# An antibody Fv against a viral tail protein

The target is a tail protein from a viral metagenome, possibly a single domain of it. The site is a stretch of strands and connecting loops, where aromatic side chains lie among arginines and a few acidic residues.

Target sequence: MVKSVERRYGWETTSFRNKEGVLHNTRGPAIKTDYGGGQWDRTWYASGLRHRAGGPAEENSDGRQWWYTHGKLHRTDGPAVTFPEGNAVGHQFWIDGVPYTKEAFDLQAALMNLQIA

Starting Fv: VH: DVQLQESGPSLVKPSQTLSLTCSVTGDSIRAGEWSWIRKFPGNRLEYMGYVYSEDGAVYNPSLKSRISITRDTSKNQYYLDLNSVTTEDTATYYCANYNLDYWGQGTLVTVSA VL: DIVLTQSPATLSVTPGNSVSLSCRASQSIFSSLHWYQQKSHESPRLLIKAAKFLLSGIPSRFSGSGSGTDFTLSINSVETEDFGMYFCQQDFVTTLTFGGGTKLEIK

All structures and binding outcomes here are computed predictions, and none has been measured. Binder residues carry H: or L: for the heavy or light chain, and target residues have no prefix. Numbering runs sequentially along each chain and follows no antibody scheme.

## CDR-L3 and the Phe83 patch

In round 1, L:V93P seems to enhance predicted affinity over the starting design. L:Val93 rests against Phe83, whereas the proline only grazes Gln92. Its neighbours shift too: L:Phe92 picks up Val89, while L:Asp91 loses a backbone hydrogen bond to Arg64 and L:Thr94 leaves Trp66. Proline restricts the backbone and may favor a useful loop shape, but the contacts alone don't explain the gain. This variant becomes the running best.

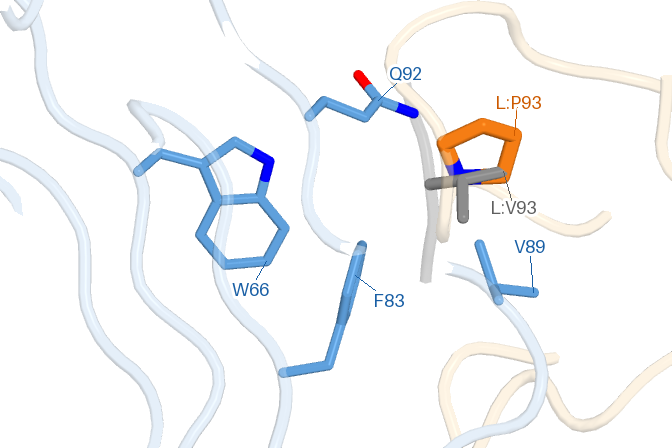
L:V93P near Trp66, Phe83, Val89 and Gln92, with the old side chain gray, the new one orange and target residues blue. Each close-up shows one of several predicted models, with close polar atoms joined by dashes; only those that persist from model to model count as bonds in the text.

## CDR-H2 and CDR-H3

Round 2, H:Y52W/H:Y102F, is a large predicted regression from the running best. H:Tyr52 in CDR-H2 lies against Gly71, and H:Tyr102 in CDR-H3 leans on Arg8 and hydrogen-bonds to it. The variant enlarges one ring and removes both hydroxyls. It cannot be placed reliably on the target, and the effects of the two changes cannot be separated.

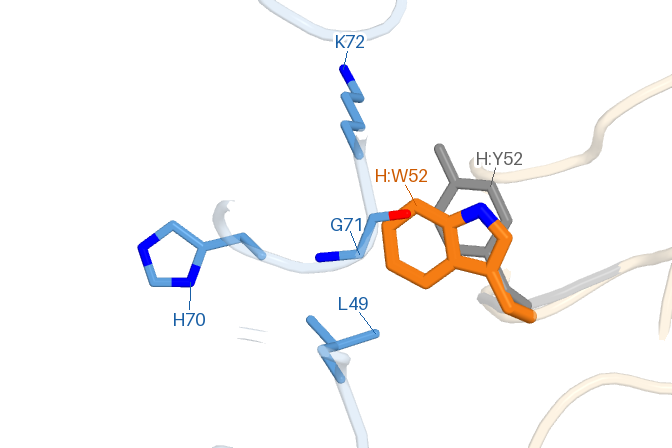
H:Y52W laid onto the earlier design's pose, beside Leu49, His70, Gly71 and Lys72.

With H:S53V in round 3, predicted affinity goes sharply down. H:Ser53, also in CDR-H2, only brushes Leu49. A hydrophobic side chain might seem a natural partner for that leucine, but the valine variant has no dependable binding geometry. Perhaps the loop needs something small or polar here.

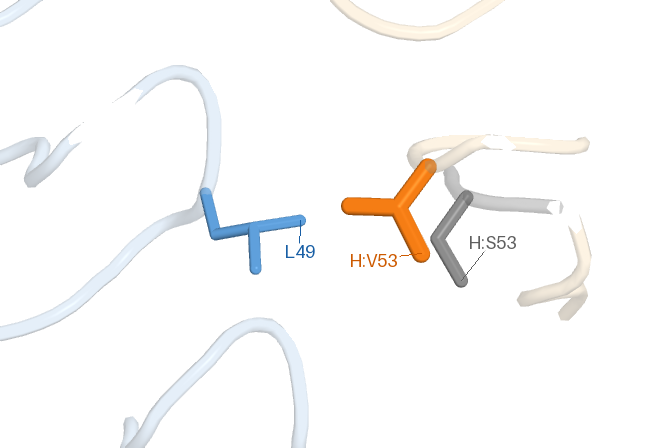
H:S53V laid onto the earlier design's pose, beside Leu49.

For round 4, consider H:D101V, which lowers modelled affinity relative to the running best. H:Asp101 in CDR-H3 forms a salt bridge with Arg8, and valine has no charge to offer the arginine. Losing that pairing is the likely cost, although the variant's placement is too uncertain to show new contacts.

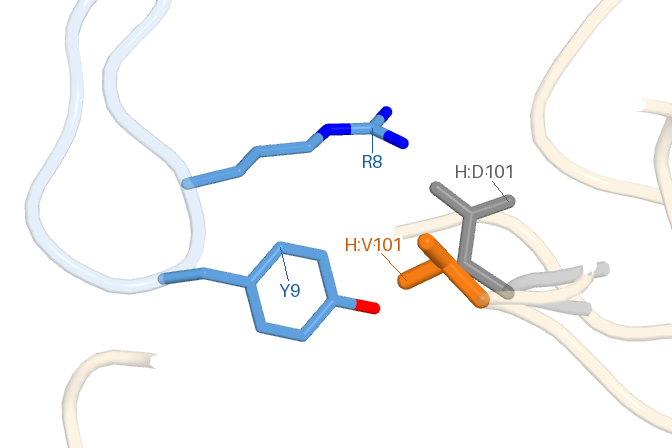
H:D101V with target residues Arg8 and Tyr9.

Round 5 examines H:Y52S, and the result is a large loss in predicted binding. Glycine leaves its backbone exposed, so Gly71 is a good resting place for the flat ring of H:Tyr52. Serine keeps a hydroxyl but presumably cannot cover that surface, and no convincing complex emerges.

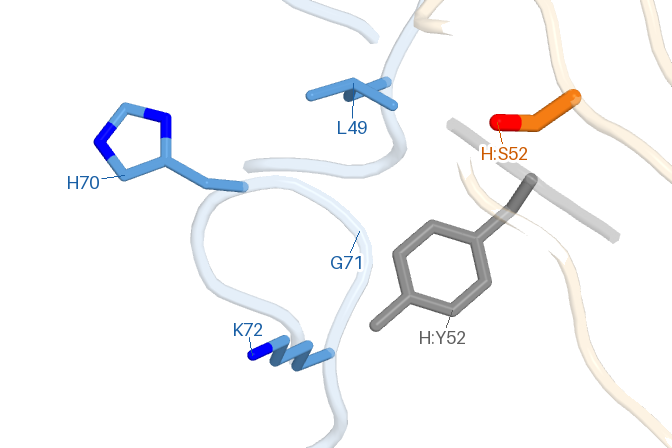
H:Y52S with Leu49, His70, Gly71 and Lys72.

The round 6 variant, H:S53I, has greatly decreased computed affinity. A larger hydrophobe replaces the serine at the edge of Leu49, and again the binding mode is unresolved. Isoleucine and valine both branch at the beta carbon, so crowding near the loop backbone could account for both results.

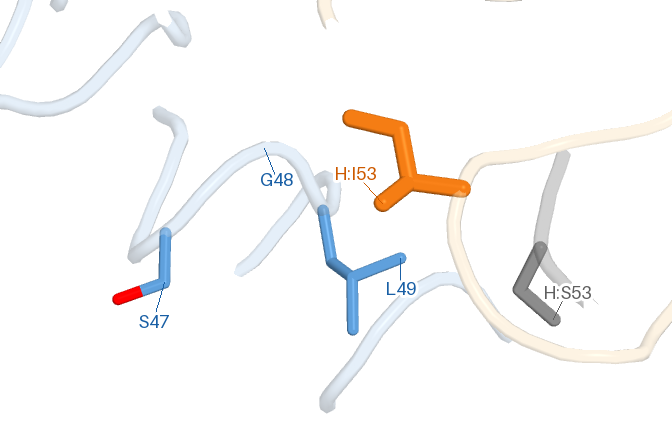
H:S53I laid onto the earlier design's pose, near Ser47, Gly48 and Leu49.

## Heavy and light loops across the site

In round 7, H:Y52V/L:T94V seems to diminish predicted affinity severely. The first change takes the ring off Gly71. The second swaps a hydroxyl for a methyl where L:Thr94, in CDR-L3, sits against Leu73 and Trp94. With two changes and no trustworthy placement, this round cannot apportion the loss.

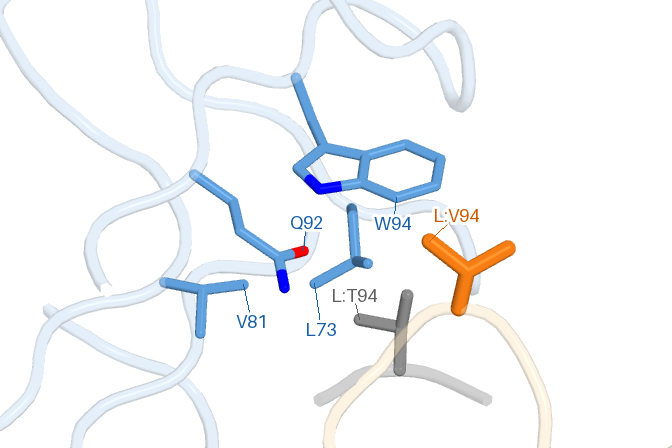
L:T94V with Leu73, Val81, Gln92 and Trp94.

Round 8, H:N99R/L:F53L, is a predicted improvement on the running best. H:Asn99 in CDR-H3 has no consistent partner, but the longer arginine forms a salt bridge with Glu58, despite coming close to the positive Arg50. In CDR-L2, L:Phe53 touches Trp11, Tyr35 and Gln39, and the leucine keeps only Tyr35.

Elsewhere, H:Asp101 gains a backbone hydrogen bond to Tyr9, the framework residue L:Lys49 meets Tyr35, and L:Pro93 meets Val81. The salt bridge is an attractive explanation, but neither change is tested alone. Both are carried forward with L:V93P.

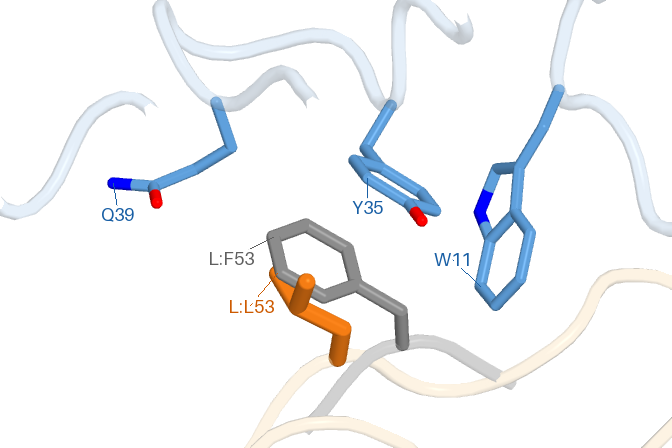
L:F53L with Trp11, Tyr35 and Gln39.

With H:Y102T in round 9, predicted affinity goes up. The tyrosine hydrogen-bonds to Glu6 and Arg8 and lies against the arginine. Threonine keeps both interactions with Arg8 but drops Glu6, and H:Asp101 loses a backbone hydrogen bond to Arg8. These contacts don't account for a gain, though a compact hydroxyl side chain may fit more easily here. H:Thr102 joins the running best.

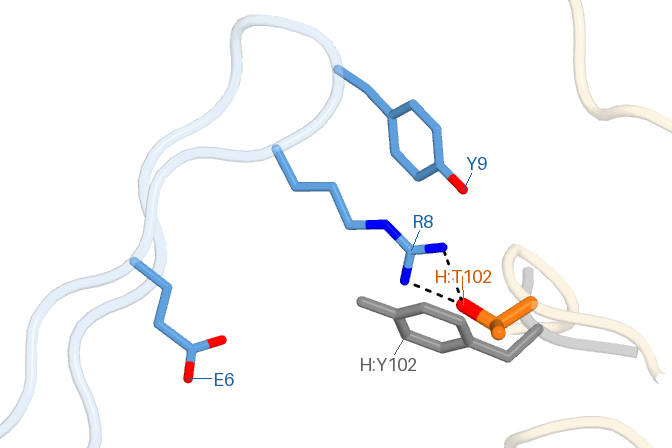
H:Y102T with Glu6, Arg8 and Tyr9.

## The aromatic residues of CDR-L3 and CDR-H2

Take L:F92Y in round 10: relative to the running best, modelled affinity is much lower. L:Phe92 nestles against Arg64, Phe83 and Val89, and tyrosine retains only Phe83. Along the loop, L:Pro93 loses its contact with Phe83 and its backbone hydrogen bond to Trp66, and L:Thr94 loses a hydrogen bond to Gln92. The added hydroxyl may not fit, displacing the ring and its neighbours.

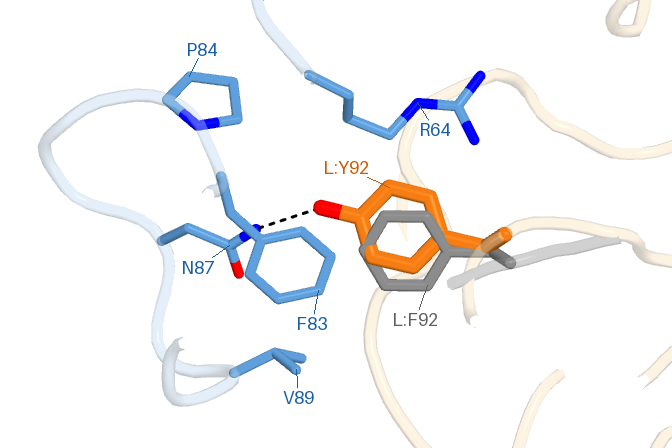
L:F92Y with Arg64, Phe83, Pro84, Asn87 and Val89.

Round 11 looks at H:Y52V alone, and the result is a large loss in predicted binding. In the running best the tyrosine spans Leu49 and Gly71, while valine makes no lasting contact. H:Arg30 leaves Val22, H:Tyr98 leaves Arg50, and the bridge from H:Arg99 to Glu58 breaks. H:Ala31 now meets Arg17 and L:Phe30 meets Phe83, but H:Asp27 approaches the similarly charged Glu6.

Such scattered effects suggest that the tyrosine helps seat the whole Fv. This change could also suffice to explain round 7, which leaves the effect of L:T94V unknown.

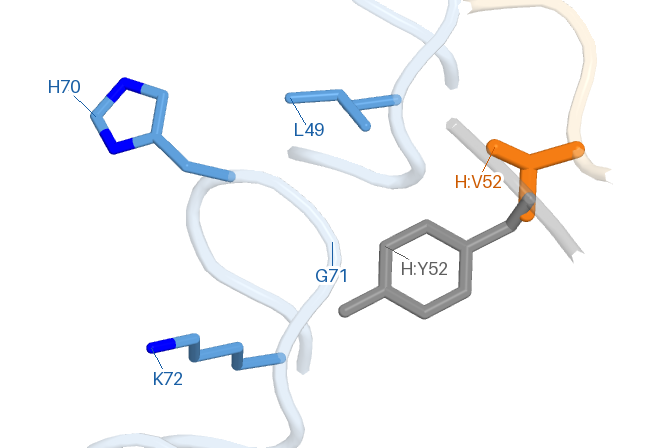
H:Y52V with Leu49, His70, Gly71 and Lys72.

The round 12 variant, L:F92W, shows a steep decrease in computed affinity. The indole keeps Arg64 and Phe83 but misses Val89. The bridge from H:Arg99 to Glu58 goes, as does the hydrogen bond from L:Thr94 to Gln92. Tyrosine and tryptophan thus both forfeit Val89 and Gln92, which suggests a space sized for phenylalanine.

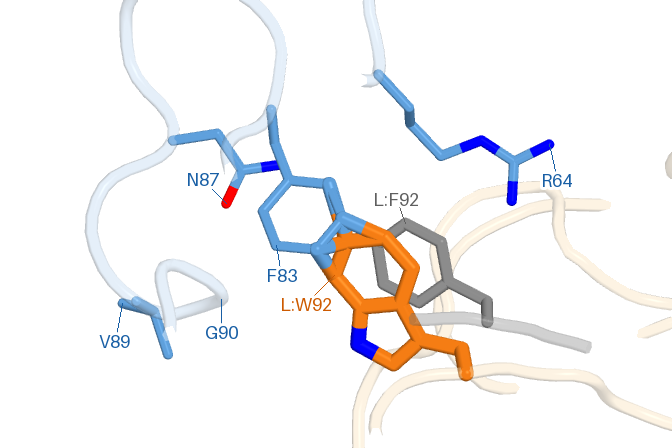
L:F92W with Arg64, Phe83, Asn87, Val89 and Gly90.

## The Arg8 strand and CDR-H1

In round 13, H:T102W appears to diminish predicted affinity. Tryptophan still lies against Arg8 but lacks threonine's hydrogen bond to it. In the light chain, L:Phe30 gains Phe83, but L:Phe92 leaves Arg64 and CDR-L3 loses its hydrogen bonds to Trp66 and Gln92. The bulky ring may tilt the Fv enough to loosen those contacts.

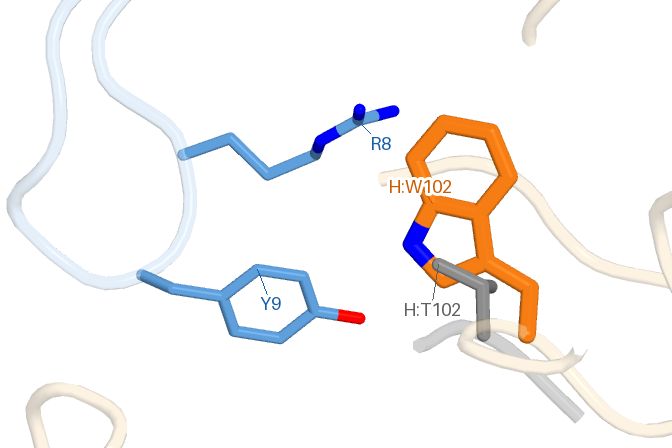
H:T102W with Arg8 and Tyr9.

Round 14, H:T102S, brings essentially no change in predicted affinity. Serine keeps the hydrogen bond to Arg8 without the packing, and H:Asp1 comes near the negative Glu6. A small side chain that hydrogen-bonds is apparently enough, with threonine's methyl adding little. The running best keeps threonine.

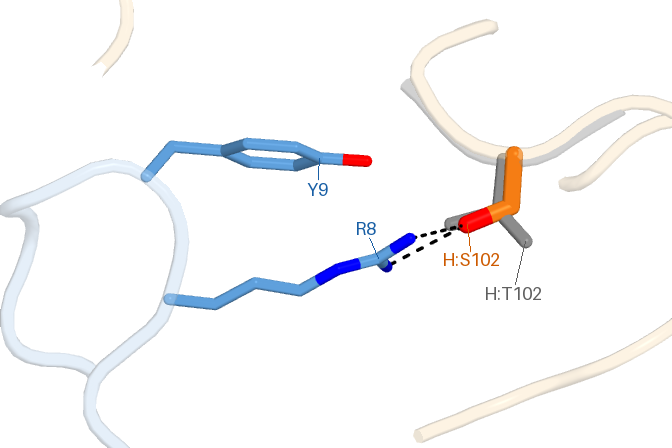
H:T102S with Arg8 and Tyr9.

With H:G32L in round 15, predicted affinity goes down. H:Gly32 in CDR-H1 skims Leu23 and Tyr45. Leucine, for all its added bulk, makes only glancing contact with Leu23 and Ile31, and H:Tyr98 comes off Arg50. The side chain probably disturbs nearby packing without finding a pocket of its own, and the glycine stays.

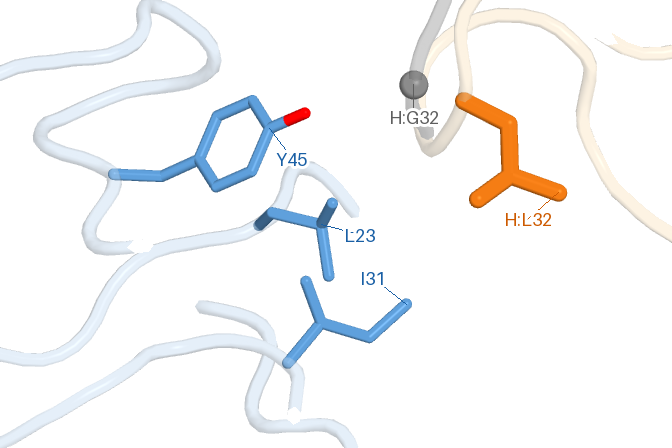
H:G32L with Leu23, Ile31 and Tyr45.

## The whole interface

The best design overall comes from round 9 and carries H:N99R/H:Y102T/L:F53L/L:V93P. It is predicted to bind far better than the start, with moderate confidence in the modelled interface.

Final Fv: VH: DVQLQESGPSLVKPSQTLSLTCSVTGDSIRAGEWSWIRKFPGNRLEYMGYVYSEDGAVYNPSLKSRISITRDTSKNQYYLDLNSVTTEDTATYYCANYRLDTWGQGTLVTVSA VL: DIVLTQSPATLSVTPGNSVSLSCRASQSIFSSLHWYQQKSHESPRLLIKAAKLLLSGIPSRFSGSGSGTDFTLSINSVETEDFGMYFCQQDFPTTLTFGGGTKLEIK

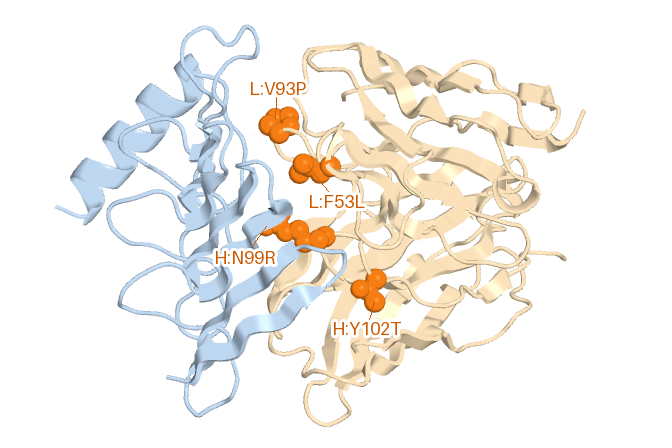
The final complex, with the target pale blue, the binder pale orange and the side chains that differ from the start as orange spheres.

The predictions favor two aromatic residues of particular sizes: H:Tyr52 across Leu49 and Gly71, and L:Phe92 among Arg64, Phe83 and Val89. Beside the phenylalanine they favor L:Pro93, whose backbone hydrogen-bonds to Trp66 in the final model. At Arg8 they prefer the negative charge of H:Asp101, followed by a small hydroxyl residue, either threonine or serine. H:Arg99, reaching Glu58, and L:Leu53, against Tyr35 and Gln39 in the final model, are supported only as a pair.

Other contacts look useful but are not tested individually. H:Asp27 and H:Glu33 form salt bridges with Arg17 and Arg50 respectively, and L:Thr94 hydrogen-bonds to Gln92 while resting on Leu73, Val81 and Trp94.

The predictions disfavor shrinking H:Tyr52, enlarging L:Phe92, and putting branched or bulky hydrophobes in place of H:Gly32, H:Ser53, H:Asp101 or H:Thr102. On this surface, they reward matched size and polar pairing over added hydrophobic bulk.